Scientist: A proline sits in a loop of our target, a DUF2726 domain-containing protein from Xanthomonadaceae, with aromatic side chains of an 82-residue helical minibinder gathered around it.

The target reads: MYREFVMSSLTADLKANGYAVLTSPSDDVDWIVSKPNVQPFAVEFRSYKNLRYFLDSPYSKGRRKARVLGKALPIYCVGVDSDDERIAVDRGLIRKLGSYASQLKLKEYVAA

The starting binder reads: SLENLLILIEFYINGFEKKGDEFTAKFLDSQFKQVLEVIKEYVSAEVYAKVKKVYKEYGGKNYLEALRKIRELIEKELEEQQ

Backbone model:
């Protein structure tokens, strides 16, 4: 299933950059991602039939956050189009994924 | 920093408190052990030994209470570093 392939590929990319990828305790996000001396962040995967809807939405703009202990927990979204086997990724998360060579494993990669 | 670890732990506590028994039943022990491996990277071997003791007492039975006890350990460690 394409969603599972995307999640596996992004997990590998994040781990290659020293991050731990944890299952979220909240239904609102899929992952909590952490690395010592780095602010933890969350990742949410959202399905779209057309990634234009993701790119036009607030979910691609890098402004989402949860508040924990009076501090921000950033939430980055990945839009997934399983029919076309494409993704679009919040720019904040792209900075965490490392080189474009790792990102190209996902076939097509559109920055928000 | 231990402040970033506390943010992570508090997010888990809030999640378990919000979902209650239904979420707790769905959360796998292997997933909780991944959280322990993350904690290991933030704390000293001495503090981690105390964290493992909490896991042995509460883990698999009551992850929320385990997290609350771990939060206490981390808060104490943070205070001692200041």

What holds them together?

Colleague: That proline is the target's P25. The binder's first helix lies against it and the target's I32, V68 and L73, while the second helix reaches L22, T23 and P36. None of these binders has been made or assayed, so every structure and outcome is a prediction.

Scientist: Take L8Y/F11H. The binder's L8 touches the target's I32, and F11 sits among P25, S26, V29, I32, V68 and L73.

Colleague: Predicted binding is far weaker, with no reliable pose. Polar histidine probably suits that greasy patch poorly, and tyrosine may crowd position 8, but either could be responsible.

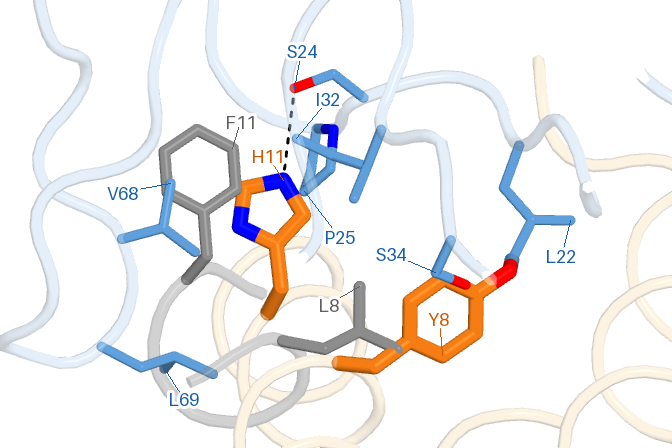
L8Y/F11H near the target's P25, I32 and V68, with old side chains gray, new ones orange and target residues blue. In every panel, a dashed line is a polar contact in that particular model; some don't hold up in repeat predictions, and the text doesn't count them.

Scientist: What about L8Y/K19L/V35A? The binder's K19 forms a salt bridge with the target's D27, and V35 grazes L22.

Colleague: A large predicted loss, again without a dependable pose. The shared tyrosine is a suspect, though leucine also cannot pair with an aspartate's charge.

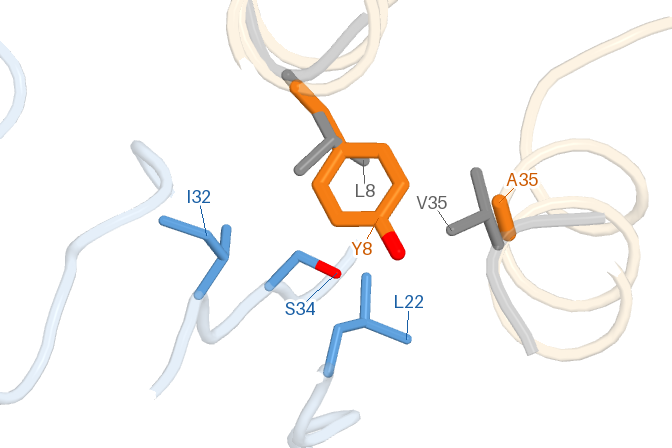
L8Y/V35A overlaid on the earlier pose, beside the target's L22, I32 and S34.

Scientist: And N4Y/L6Y? N4 hydrogen-bonds to the backbone of the target's V38 and rests on P40, while L6 brushes L69.

Colleague: Predicted binding is essentially unchanged. Y4 lies along the target's N37 through P40, Y6 finds no stable partner, and the binder's Q31 loses its hydrogen bond to T23. Added packing may simply offset the lost bonds.

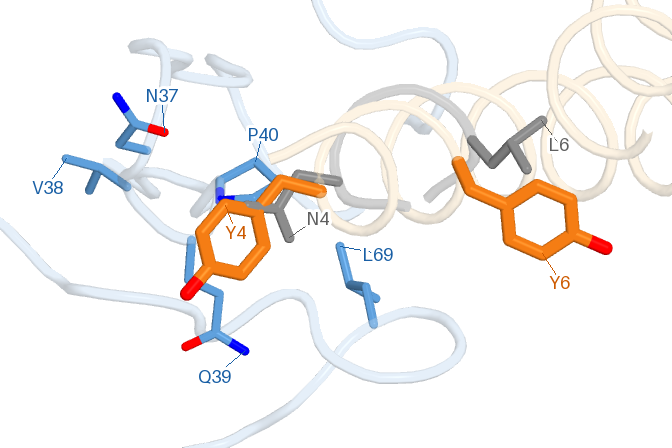
N4Y/L6Y with the target's N37 through P40 and L69.

Scientist: N4W/L6V changes those same neighbors of the target's P40 and L69.

Colleague: The modelled interface deteriorates sharply, leaving no trustworthy pose. Since tyrosines are tolerated, the cause could be tryptophan's wider ring or valine's poorer helix-forming tendency.

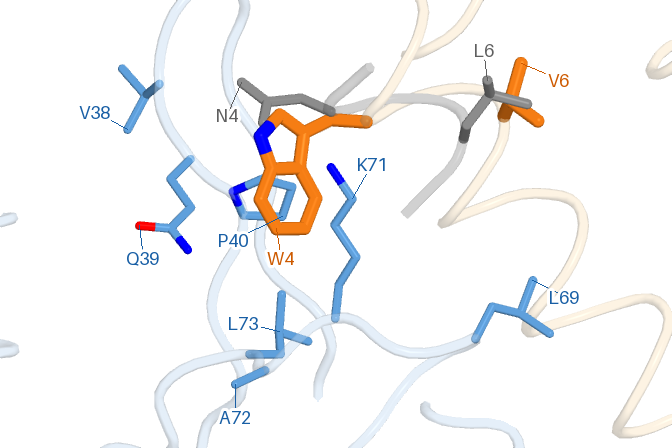
N4W/L6V near the target's V38, P40 and L69.

Scientist: How does L8I/F23Y fare? L8 contacts the target's I32, and F23 leans on P25.

Colleague: The modelled interface improves, making this the current lead. I8 touches both I32 and P40, and Y23 stays on P25, although the binder's F11 leaves V68 and Q31 loses its bond to T23. Isoleucine branches closer to the backbone than leucine, which may fit this spot better, but Y23 could contribute too.

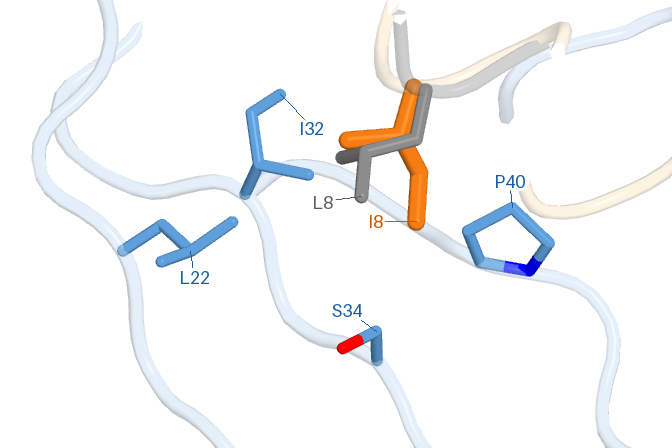
L8I among the target's L22, I32, S34 and P40.

Scientist: Next is V38Y/E41F. The binder's own V38 sits on the target's L22, and E41 just reaches P36.

Colleague: That is expected to reduce affinity greatly, and no pose is convincing. The added rings may take more room than the second helix has against the target.

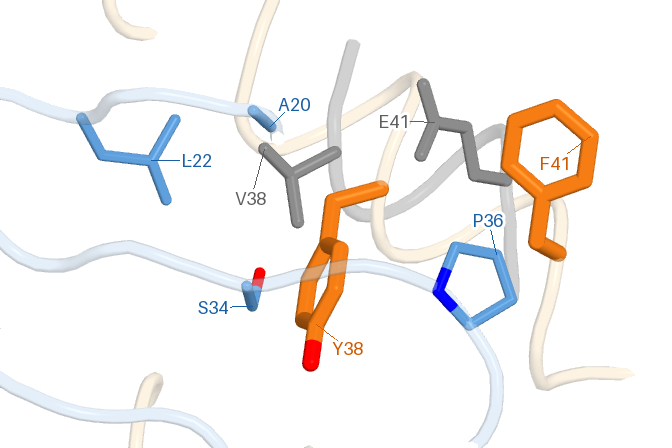
V38Y/E41F facing the target's A20, L22 and P36.

Scientist: Consider I8Y/Y12W/Q34I. I8 meets the target's I32 and P40, Y12 covers L22 and P25 and hydrogen-bonds to the T23 backbone, and Q34 skims L22 and T23.

Colleague: Another large predicted loss with no settled pose. Tyrosine at 8 recurs in mutants like this, suggesting limited space, although tryptophan also removes the hydroxyl at 12.

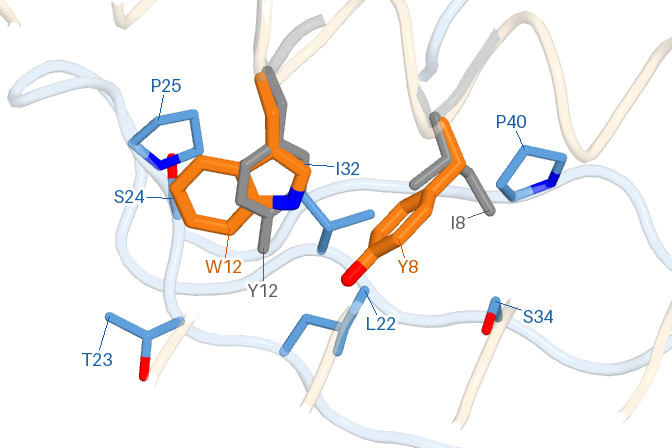
I8Y/Y12W overlaid on the earlier pose, near the target's T23, P25, I32 and P40.

Scientist: I8L/V35L returns leucine to the position touching the target's I32 and P40, and enlarges a valine that grazes L22.

Colleague: Predicted binding is weaker. L8 keeps I32 but trades P40 for L22, and the binder's N4 loses its backbone hydrogen bond. L35 still makes only glancing contact, so I suspect position 8.

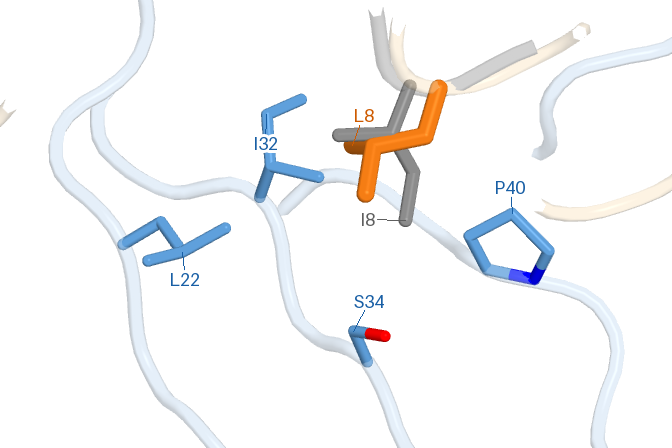
I8L with the target's L22, I32 and P40.

Scientist: What of E10D/A25K? E10 lies against the target's V68 and L69, and the binder's A25 has no consistent partner.

Colleague: A predicted gain, and this becomes the current lead. D10 keeps L69 and forms a salt bridge with K71, which the binder's E3 gives up. K25 makes no lasting contact. The binder's F11 regains V68 and F27 settles on T23 and S24, while I7 leaves V68 and Y23 leaves P25. The shorter acid may let the helices reseat, though its share is uncertain.

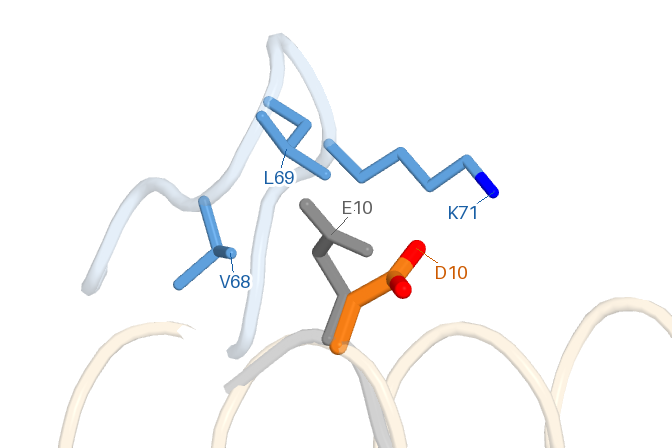
E10D beside the target's V68, L69 and K71.

Scientist: Then I7L/E41M/L78K? I7 touches the target's K71, E41 brushes P36, and L78 has no regular contact.

Colleague: The modelled interface holds about level, so the current lead stays. L7 shifts to L73, M41 lies on A20 and P36, K78 stays uninvolved, and the binder's E3 pairs with K71 again. These flexible hydrophobic side chains seem to fit without a net benefit.

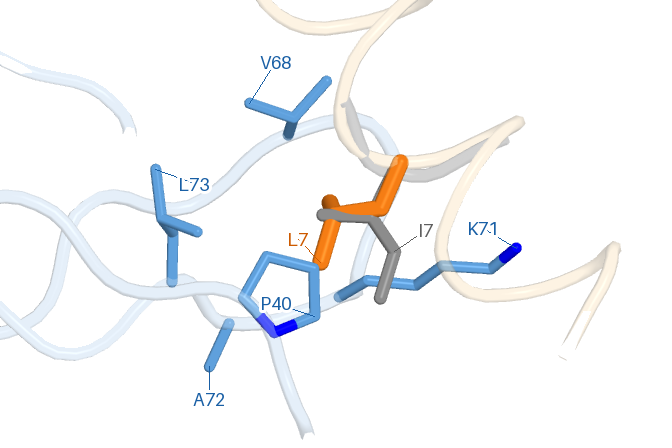
I7L near the target's K71 and L73.

Scientist: In I8L/V38A, the binder's I8 starts on the target's I32 and P40, and its V38 on L22.

Colleague: The predicted loss is large. Leucine again exchanges P40 for L22. A38 still reaches L22, but a lone methyl group buries less surface, which plausibly compounds the loss.

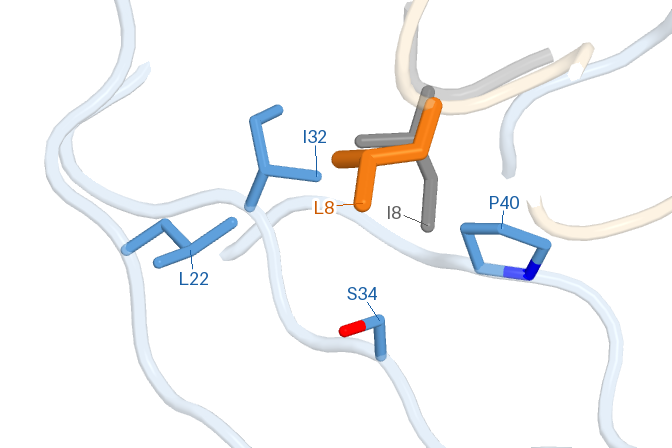
I8L amid the target's L22, I32, S34 and P40.

Scientist: How about N14I/G15A/Q31N? N14 rests on the target's V68, while G15 and Q31 only skim P25 and T23, respectively.

Colleague: This is expected to enhance affinity, and it takes over as the current lead. I14 lies against L69, A15 meets P25 and S26, and N31 remains marginal. The binder's I7 adds V68 and L73, and Y23 hydrogen-bonds to the P25 backbone. Isoleucine suits a leucine neighbor, and alanine may both fill a gap and steady the helix, but their effects can't be separated.

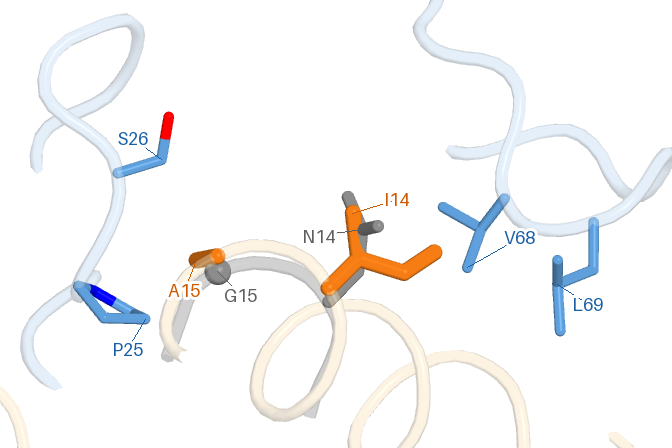
N14I/G15A against the target's P25, S26, V68 and L69.

Scientist: And E3N/I8V? E3 now only brushes the target's K71, and I8 still spans I32 and P40.

Colleague: No appreciable change in predicted binding, so neither substitution is kept. N3 stays peripheral, and V8 holds both partners. Valine shares isoleucine's early branching, which suggests that shape matters here.

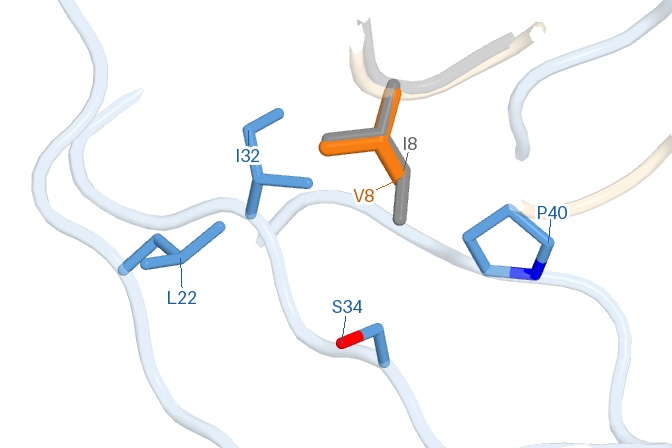
I8V with the target's I32 and P40.

Scientist: Take I7F/F16M/E41L. I7 nestles among the target's P40, V68, K71 and L73, F16 touches P25, and E41 grazes P36.

Colleague: The modelled interface deteriorates badly. F7 adds L69, M16 keeps P25, L41 skims A20 and P36, and the binder's N31 and Q34 hydrogen-bond to T23. Yet I8 loses I32, and Y23 loses its bond to P25. The ring may wedge the first helix out of position.

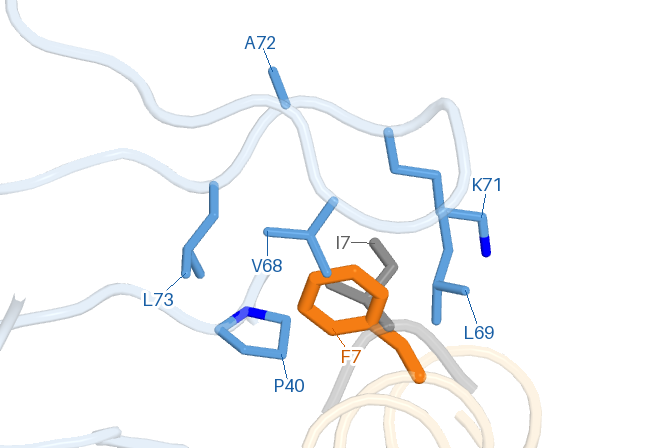
I7F among the target's P40, V68, L69, K71 and L73.

Scientist: What happens with Y12M/N31H? Y12 has the target's L22, P25 and T23 backbone as partners, and N31 hardly reaches T23.

Colleague: Predicted binding stays about the same. M12 retains only P25, the binder's F11 slips off that proline, and H31 rests on T23. Either Y12's hydrogen bond is dispensable or histidine compensates. The current lead stands.

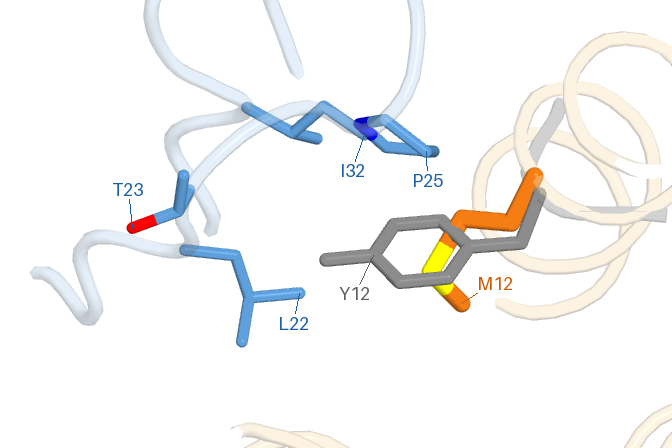
Y12M near the target's L22, T23 and P25.

Scientist: F11I/F27L replaces the ring that spans the target's P25, I32, V68 and L73, plus one lying along T23, S24 and P25.

Colleague: It is expected to reduce affinity. I11 keeps P25, I32 and V68 and adds K71, but misses S26, V29 and L73. L27 loses steady contact, and the binder's I7 leaves V68, K71 and L73. D10 pairs with K71, apparently too little to replace the rings' broad coverage.

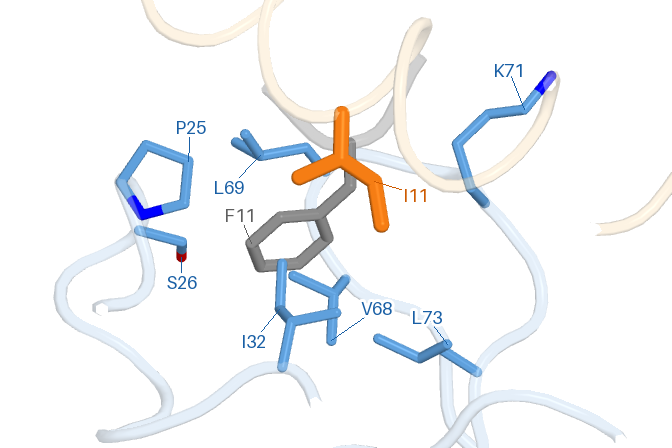
F11I with the target's P25, I32, V68 and K71.

Scientist: And I7W/Q34I/Y42F? I7 occupies its niche by the target's P40 and L73, Q34 skims V21 through T23, and Y42 rests on P36.

Colleague: Predicted binding is much weaker. W7 adds L69 and a hydrogen bond to the V68 backbone, I34 stays marginal, and F42 touches K35 and P36. Meanwhile the binder's I8 loses I32, D10 loses L69 and F11 loses L73. As with phenylalanine, a ring at 7 seems to gain contacts at its neighbors' expense.

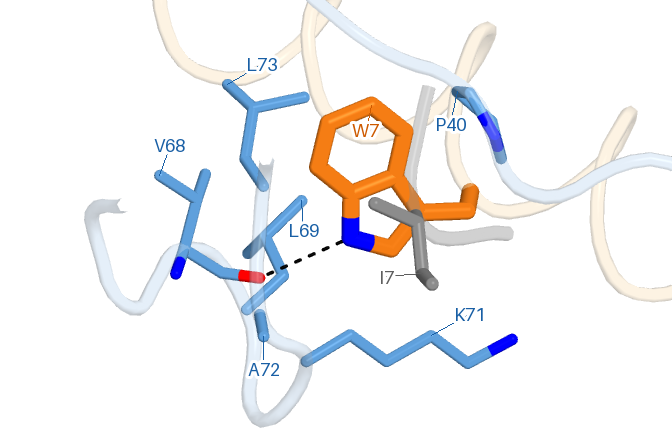
I7W among the target's P40, V68, L69, K71 and L73.

Scientist: What about K19S/Y23Q/Q34L? K19 pairs with the target's D27, Y23 bonds to the P25 backbone, and Q34 skims V21 through T23.

Colleague: The modelled interface deteriorates. Neither S19 nor Q23 holds a partner, L34 merely grazes L22, and the binder's Y12 comes off L22. Losing the polar anchors on the proline's loop is a likely cause.

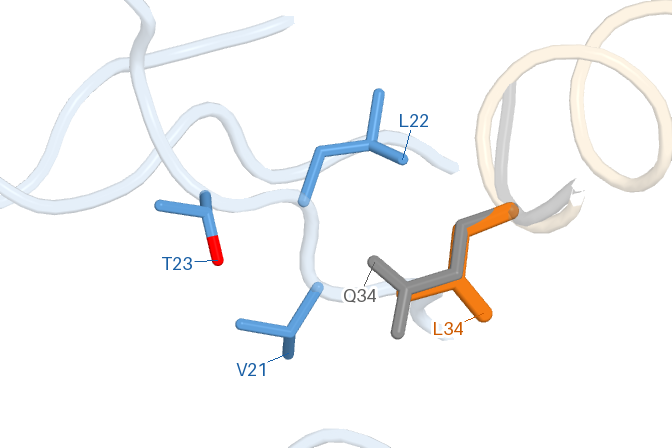
Q34L facing the target's V21, L22 and T23.

Scientist: Which design comes out best overall?

Colleague: The one combining L8I/F23Y, E10D/A25K and N14I/G15A/Q31N. Its predicted binding is far stronger than the starting binder's, and its interface is confidently modelled.

Its sequence is: SLENLLIIIDFYIIAFEKKGDEYTKKFLDSNFKQVLEVIKEYVSAEVYAKVKKVYKEYGGKNYLEALRKIRELIEKELEEQQ

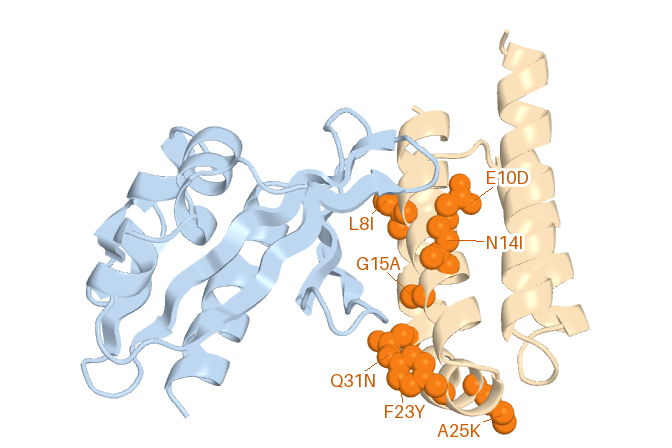
The whole final complex, with the target pale blue, the binder pale orange and side chains that differ from the start as orange spheres.

Scientist: So what does this target want from a binder?

Colleague: The predictions favor a close-fitting hydrophobic face on the first helix, though most evidence comes from combined substitutions. Phenylalanine at 11 spans the patch from the target's P25 to L73. Position 7 suits isoleucine or leucine, and position 8 suits isoleucine or valine, touching the target's I32 and P40. Isoleucine at 14 and alanine at 15 extend that face toward L69 and P25.

Around the target's proline loop, they favor the binder's F27 for packing, Y23 for a backbone hydrogen bond and K19 opposite D27, while position 12 accepts tyrosine or methionine. Aspartate at 10 fits beside the target's L69, though its salt bridge to K71 comes and goes. Valine at 38 covers the target's L22.

They disfavor rings at binder positions 7 and 8, leucine at 8, tryptophan at 4, a smaller or more polar residue at 11, much larger or smaller ones at 38, and removing the polar anchors at 19 and 23 together.